The target was a hemerythrin domain-containing protein from Alicyclobacillus: MAGIKRHEALQELSRHHHHALVVAMNLKRAQIEDVTKLRQEVIQFWDDSGNHHFREEEDVLLPTYAKYKDLQDDENVIRMLIEHVQIRMLVQTIRDGMGDEGEVRDDAERADRGLKSRDQADTNGDHGTQTAPTPVPKPSVDNISLNTFHKLGGLLKGHVQLEEQVIFTQIQETVPEPDLFAIQHFFHEM

The starting design was a 66-residue minibinder: NSNLPPEEETDEEKMQEQIRVLREIWKLLPGGLYDDVIEILRELEKAGSLVLFLRETLAAVKAANQ

The predicted pose of the binder on its target:
């Protein structure tokens, strides 16, 4: 049975994906007791390899693929790029989660659209005071962070699957060998 | 049905809207250059709201094309 083998030039990216899947699994199973430990794990994963991995894909891999494919017509590449942003935003939320409670980002439609703010606040005539007279208890930072961990875990897992099963397969079938080895060379110099 | 408002978009519905908007931005950019799209996405990291930033970017690109 001839399986699809990852081209040598892409194998280092795929090895990074194995680590990302372990991190994703830990995030999907996060419980409140894990929050401080997992926050440190996410920050370390991102700072040690995650950001670098995304930059390799954005600055080297995709520009090379673009020479042979019109990326604006490739819905999978567009999804990949959006997922890169979403993952970065969730990582930043987790990094900042021990700080100001106003840094939760998954409710951006709430404040920017004004729907929830208008419903709850009703203008009392003084906008200089940032009072929020809600009798409903706000989610704790731990609860907000826990949901963020679960979201990141699911997103990261699906992102790795998209890249491994679809995008890397298409790239190694489309990009000529000289360009693939040039990609590998650049990765070692980055 | 249950305890939550039923009109919340699923994560996949949000993703599909984001894909649609980014494709539209890309098609409207002069030359359709990947480098311009990646620069837009990197500004998004600073913005704090993906949907709002994409919509504002689309509006700006439309205005520039007039």
């Amino acid at each position: 049975m001839a399986g699809i083998k990852r081209h040598e030039a892409l194998q280092e990216l795929s090895r990074h994906h194995h680590h990302a899947l372990v991190v994703a699994m830990n995030l999907k199973r996060a419980q409140i007791e894990d929050v401080t430990k997992l926050r440190q794990e996410v920050i370390q994963f991102w700072d040690d390899s995650g950001n670098h991995h995304f930059r390799e894909e954005e600055d080297v891999l995709l520009p090379t693929y673009a020479k042979y494919k019109d990326l604006q017509d490739d819905e999978n590449v567009i999804r990949m790029l959006i997922e890169h942003v979403q993952i970065r935003m969730l990582v930043q939320t987790i990094r900042d989660g021990m700080g100001d409670e106003g840094e939760v980002r998954d409710d951006a439609e709430r404040a920017d659209r004004g729907l929830k703010s208008r419903d709850q606040a009703d203008t009392n005539g003084d906008h200089g005071t940032q009072t929020a007279p809600t009798p409903v208890p706000k989610p704790s930072v731990d609860n907000i962070s826990l949901n963020t961990f679960h979201k990141l875990g699911g997103l990261l897992k699906g992102h790795v699957q998209l890249e491994e099963q679809v995008i890397f397969t298409q790239i190694q079938e489309t990009v000529p060998e000289p360009d693939l080895f040039a990609i590998q060379h650049f990765f070692h110099e980055m | 049905n249950s305890n939550l408002p039923p009109e919340e978009e699923t994560d996949e519905e949000k993703m599909q809207e984001q894909i649609r908007v980014l494709r539209e931005i890309w098609k409207l950019l002069p030359g359709g250059l990947y480098d311009d799209v990646i620069e837009i996405l990197r500004e998004l990291e600073k913005a704090g709201s993906l949907v709002l930033f994409l919509r504002e970017t689309l509006a700006a690109v439309k205005a520039a094309n007039q």

The site was a helical surface of the target, where Leu62, Leu71, Ile78, Leu81, Ile82 and Val85 formed a hydrophobic patch among the charged Glu58, Glu75, Arg79, Glu83 and Arg88. The binder faced it mainly with helices 1 and 2. No binding was measured, and every structure and outcome here is a prediction. Each variant carried two binder swaps and was compared with the parent, the best design up to that point.

## Variant 1: L22G and L50R

With L22G and L50R, the predicted interaction kept about the parent's strength. Glycine gave up helix 1's contact with target Ile78 and Ile82, while arginine in helix 3 lost the packing against target Gln86. The binder shifted, which may have compensated, and the parent was retained.

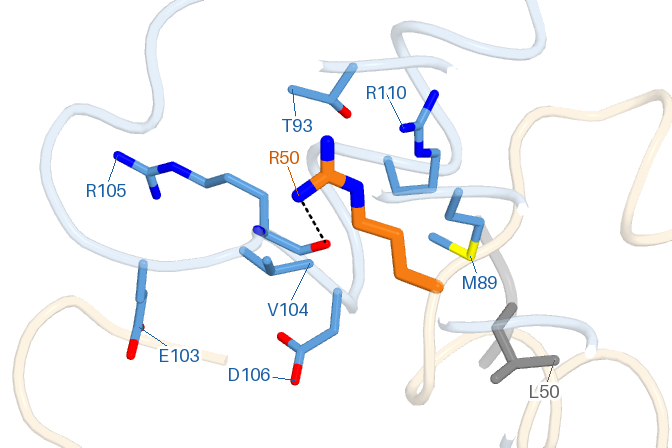
L50R is shown near target Met89, Thr93 and Glu103, with the old side chain gray, the new one orange and target residues blue. Dashes in these pictures mark polar contacts in a single prediction; the text goes by what most predictions agree on, which may be fewer bonds.

## Variant 2: L22I and I38H

The model rated L22I with I38H level with the parent, which stayed. Isoleucine covered target Ile78 and Ile82 as leucine had. His38 in binder helix 2 added a hydrogen bond to target Glu58, but binder Gln18 lost one to target Gln86, perhaps an even trade.

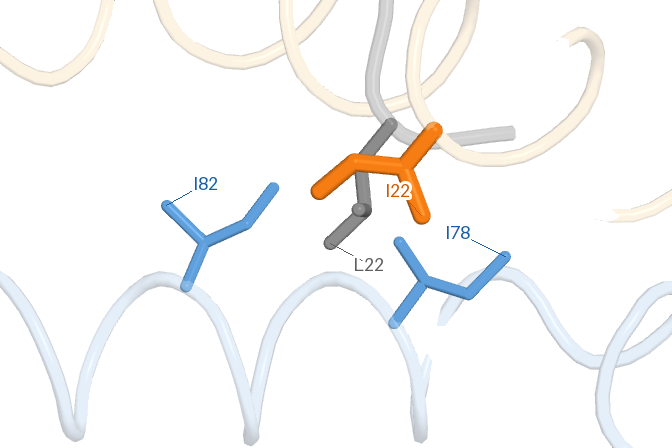
L22I is shown with target Ile78 and Ile82.

## Variant 3: L22D and L52Q

Against the parent, L22D with L52Q was predicted to be far worse, and no reliable binding arrangement emerged. Aspartate would put a charge against target Ile78 and Ile82, probably costlier than the gap left by glycine. Binder Leu52 had no stable target contact, though replacing it might have disturbed the fold.

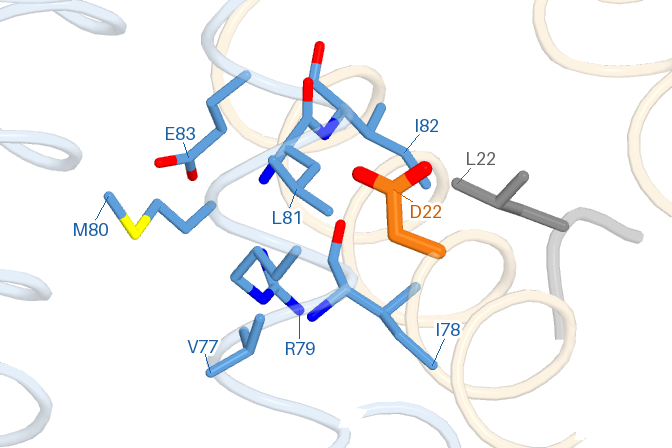
L22D is overlaid on the parent's pose near target Ile78, Leu81 and Ile82.

## Variant 4: M15D and W26M

In silico, affinity fell sharply with M15D and W26M, both in helix 1. Binder Met15 had rested on target Arg79, Ile82 and Glu83; aspartate instead made a salt bridge to Arg79 and a hydrogen bond to Gln86. Binder Met26 no longer reached target Ile78. The polar bonds apparently could not repay the lost hydrophobic cover.

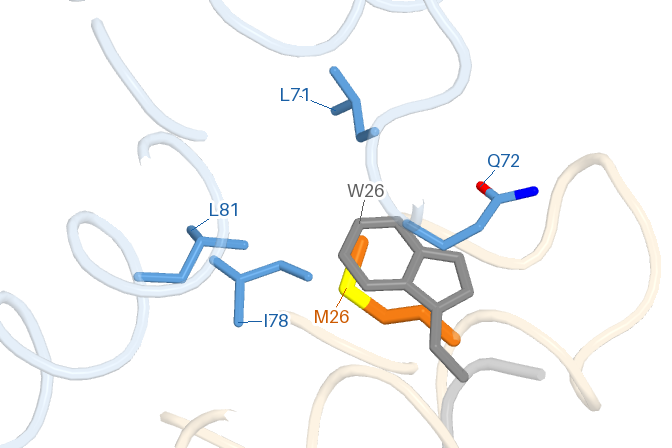
W26M is shown with target Leu71, Gln72, Ile78 and Leu81.

## Variant 5: I19F and E45D

As a result of I19F and E45D, much predicted affinity was lost. In helix 1, phenylalanine kept target Glu75 and Ile78 but lost Arg79 and Ile82, suggesting that the rigid ring fitted poorly. In helix 2, the shorter aspartate gave up the salt bridge to target Arg88.

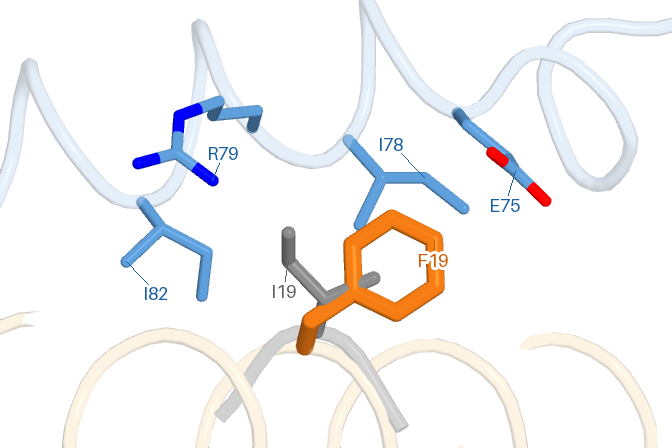
I19F is shown with target Glu75, Ile78, Arg79 and Ile82.

## Variant 6: E12D and I19M

The modelled interaction with E12D and I19M roughly matched the parent's, and neither swap was kept. Aspartate lost helix 1's salt bridge to target Arg79. Flexible methionine, unlike phenylalanine, preserved all of the isoleucine's contacts.

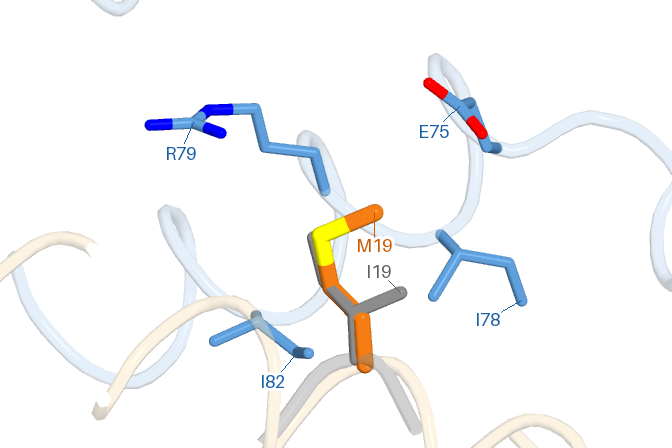
I19M is shown with target Glu75, Ile78, Arg79 and Ile82.

## Variant 7: W26T and G48V

According to the model, W26T and G48V greatly weakened the interface, leaving the binder's placement uncertain. Threonine was probably too small to span target Leu71, Gln72, Ile78 and Leu81 as tryptophan had. Valine may also have strained the binder loop beside target Met89.

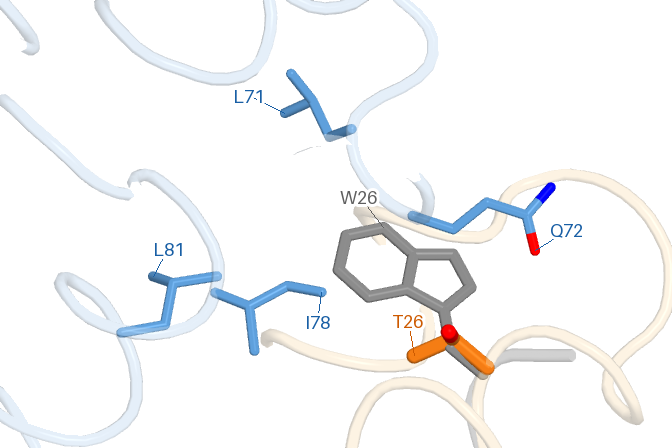
W26T is shown with target Leu71, Gln72, Ile78 and Leu81.

## Variant 8: M15H and E45W

M15H with E45W came out worse than the parent in the prediction. Histidine only grazed target Arg79 and Gln86, abandoning methionine's packing on Ile82. Tryptophan lay against target Arg88 and Gln92 but could form no salt bridge. Either loss could have mattered.

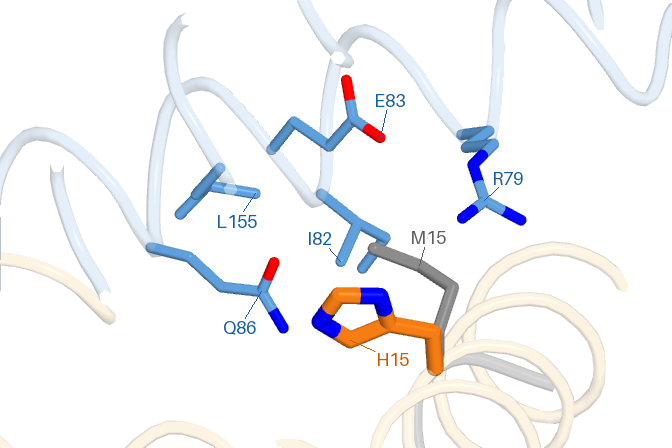
M15H is shown with target Arg79, Ile82, Glu83 and Gln86.

## Variant 9: M15Y and Y34R

Computed affinity declined steeply with M15Y and Y34R, and the binder found no dependable position. In helix 2, Tyr34 had hydrogen-bonded to the backbone of target Glu58 and covered Leu62, Pro63 and Leu71. Arginine likely suited that nonpolar surface poorly, though the bulkier ring at binder position 15 may have contributed.

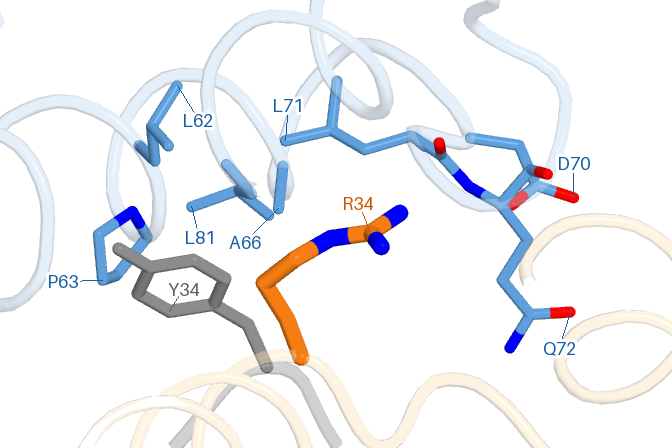
Y34R is shown with target Leu62, Pro63 and Leu71.

## Variant 10: W26I and Y34I

W26I and Y34I together cost predicted affinity. Binder Ile26 kept target Gln72 and Ile78 but missed Leu71 and Leu81. Binder Ile34 preserved tyrosine's nonpolar contacts and added target Ala66, but its side chain could not hydrogen-bond to Glu58. Hydrophobicity alone seemed insufficient for this pair of positions.

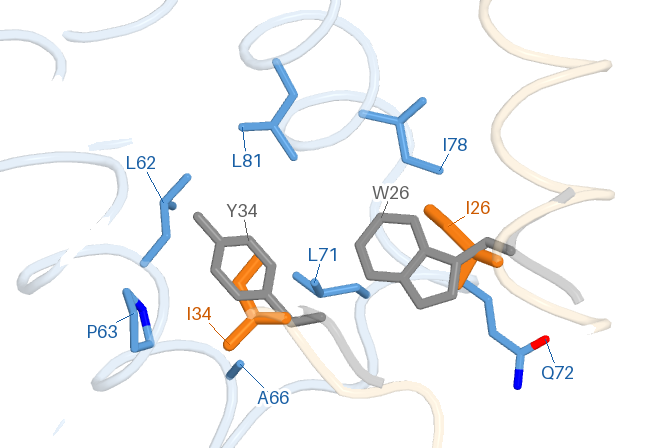
Y34I and W26I are shown with target Leu62, Pro63, Leu71, Gln72 and Ile78.

## Variant 11: R23K and I38M

With R23K and I38M, the predicted interaction gained strength, and this variant became the parent. Lysine in helix 1 kept arginine's contact with target Ile78 and added a salt bridge to Glu75. Methionine, longer than isoleucine, reached target Leu81 while staying against Glu58. Either swap could explain the gain, which came despite some lost packing by binder Ile19 and Trp26.

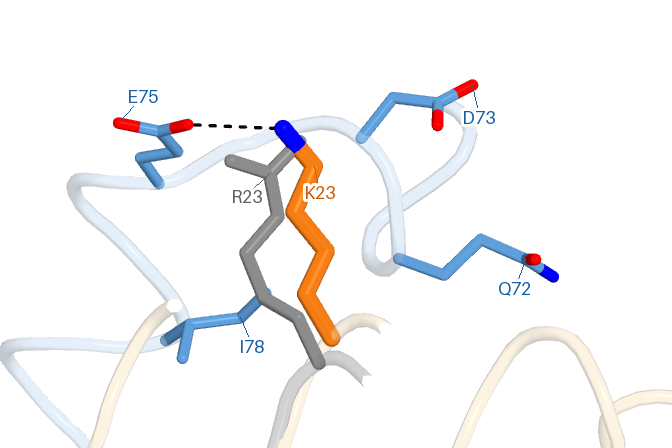
R23K is shown with target Glu75 and Ile78.

## Variant 12: E9M and L44V

The model indicated that E9M and L44V strengthened the interface, so both were carried forward. Binder loop position 9 made no lasting target contact before or after, and valine in helix 2 met target Val85 as leucine had. Binder Leu50 moved from target Met89 to Val85, but the contacts did not clearly explain the result.

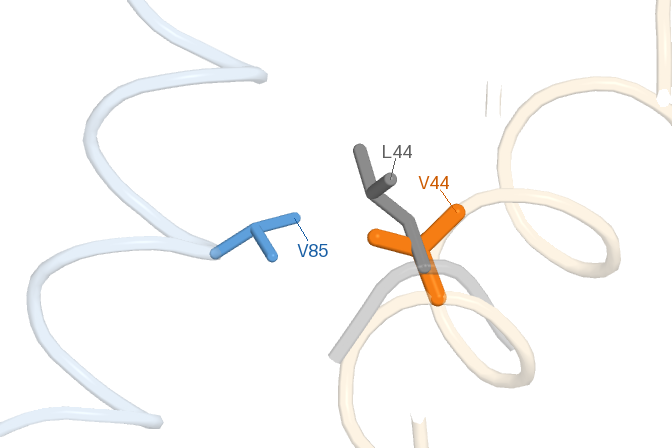
L44V is shown with target Val85.

## Variant 13: E12D and L41G

Compared with the new parent, E12D with L41G was predicted to be far worse. Aspartate again lost the bridge to target Arg79, and glycine removed the helix 2 side chain covering target Leu81 and Val85. Because E12D had been tolerated in variant 6, the missing leucine was the likelier cause.

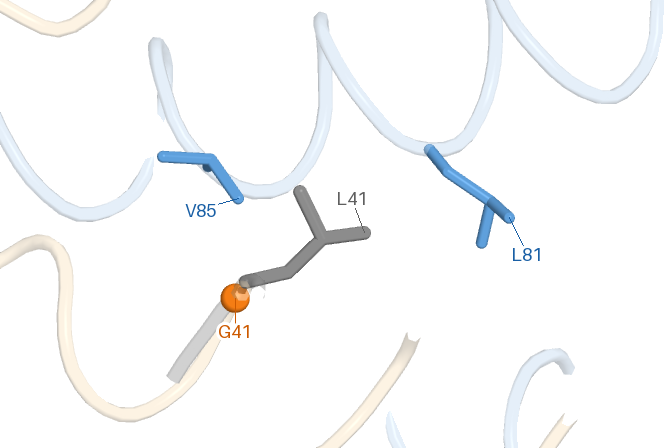
L41G is shown with target Leu81 and Val85.

## Variant 14: K46Y and S49N

In silico, affinity with K46Y and S49N was on par with the parent, which was retained. Position 46 in binder helix 2 had no persistent target contact with either side chain, and the loop asparagine merely brushed target Met89.

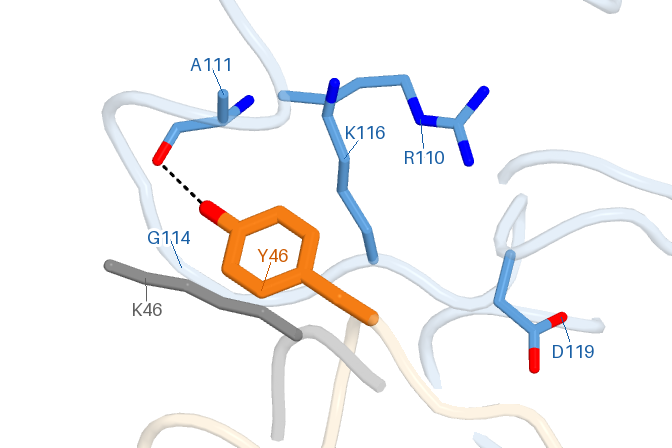
K46Y is shown with target Arg110, Lys116 and Asp119.

## Variant 15: D11Q and M15E

Predicted affinity was lost through D11Q and M15E. Glutamine gave up helix 1's salt bridge to target Lys151. Glutamate traded packing on target Ile82 for a bridge to Arg79, but sat near the like charge of target Glu83, while binder Glu12 lost its own bridge to Arg79.

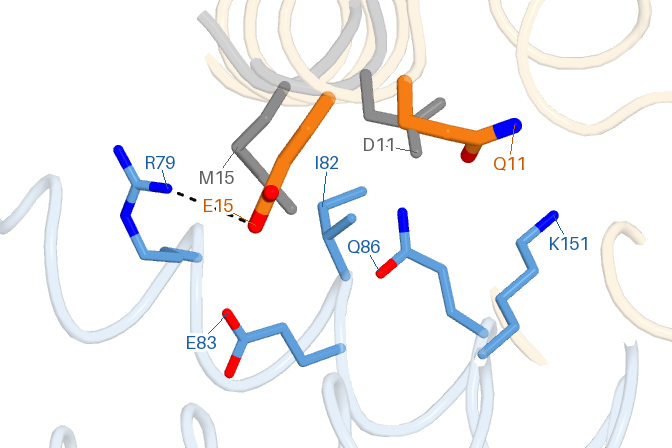
M15E and D11Q are shown with target Arg79, Ile82, Glu83 and Lys151.

## Variant 16: W26H and E45L

The modelled interaction lost much of its strength with W26H and E45L. Histidine held only target Gln72, letting go of Leu71 and Ile78, and binder Ile19 and Leu22 also lost packing. Leucine touched target Arg88 without pairing its charge. The smaller ring may have loosened helix 1.

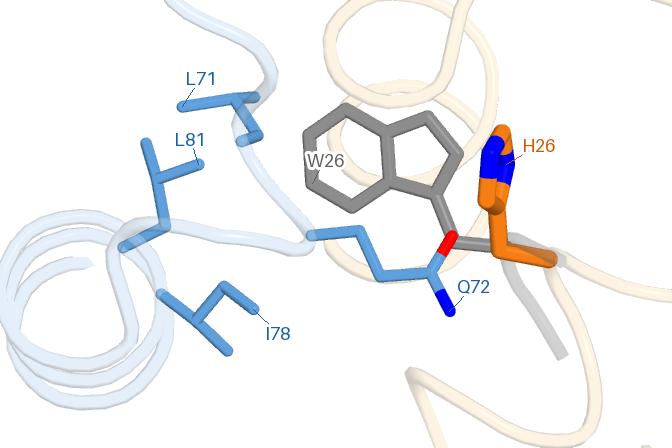
W26H is shown with target Leu71, Gln72, Ile78 and Leu81.

## Variant 17: Y34H and E45D

In the model, Y34H and E45D left the interface about as strong, and the parent stayed. Histidine kept the hydrogen bond to the backbone of target Glu58 and the packing on Leu62 and Pro63. Aspartate again lost target Arg88, suggesting that this bridge was dispensable and that I19F had been the larger problem in variant 5.

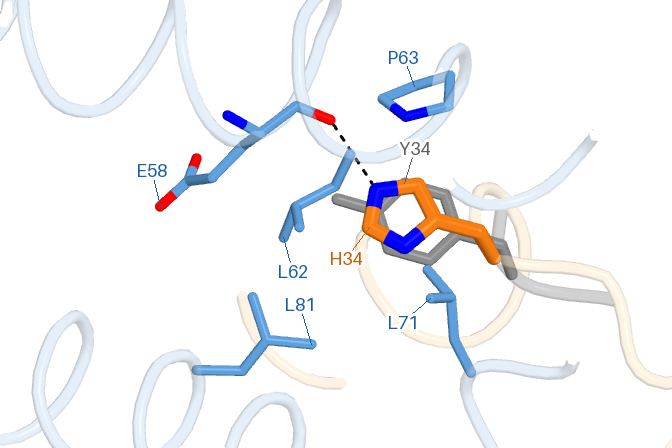
Y34H is shown with target Glu58, Leu62, Pro63, Leu71 and Leu81.

## Variant 18: L4R and L50P

L4R with L50P was predicted to be better than the parent, and both swaps were kept. Binder loop position 4 formed no stable target contact either way. Proline rested on target Met89, whereas leucine had met Val85. Its rigid ring may suit the start of helix 3, though its effect was not isolated.

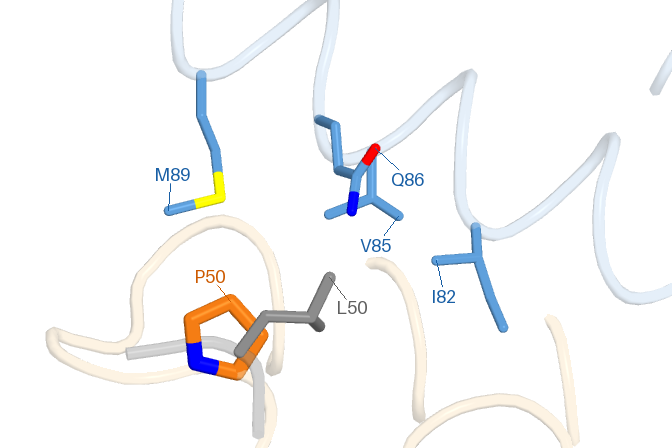
L50P is shown with target Ile82, Val85, Gln86 and Met89.

## The design and its target

The best design overall was variant 18, which carried L4R, E9M, R23K, I38M, L44V and L50P. It ranked far above the start, with a confidently predicted interface.

Its sequence was: NSNRPPEEMTDEEKMQEQIRVLKEIWKLLPGGLYDDVMEILREVEKAGSPVLFLRETLAAVKAANQ

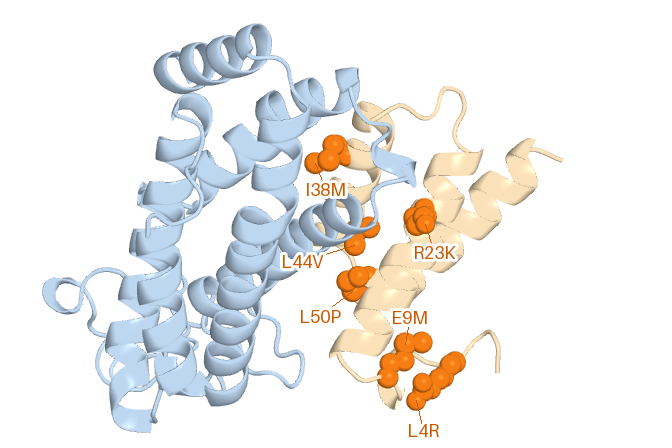
The final complex is shown with the target pale blue, the binder pale orange and side chains that differ from the start as orange spheres.

Because swaps came in pairs, preferences at single positions remain inferences. The predictions favored broad cover of the hydrophobic patch: binder Trp26 on target Leu71 and Ile78, binder Met15 on target Ile82, and binder Leu41 on target Leu81 and Val85. Every variant that replaced one of these fared worse. In the binder, position 19 accepted isoleucine or methionine, and position 34 accepted tyrosine or histidine, rings able to hydrogen-bond to the target backbone. Lys23 beside target Glu75, Met38 reaching target Leu81, and the compact binder residues Val44 and Pro50 accompanied the gains.

The predictions disfavored smaller side chains at binder position 26, glycine at 41, acids at 15 or 22, phenylalanine at 19 and arginine at 34. The salt bridges from binder Glu12 and Glu45 appeared expendable, and new bridges did not pay when they came at the expense of hydrophobic packing.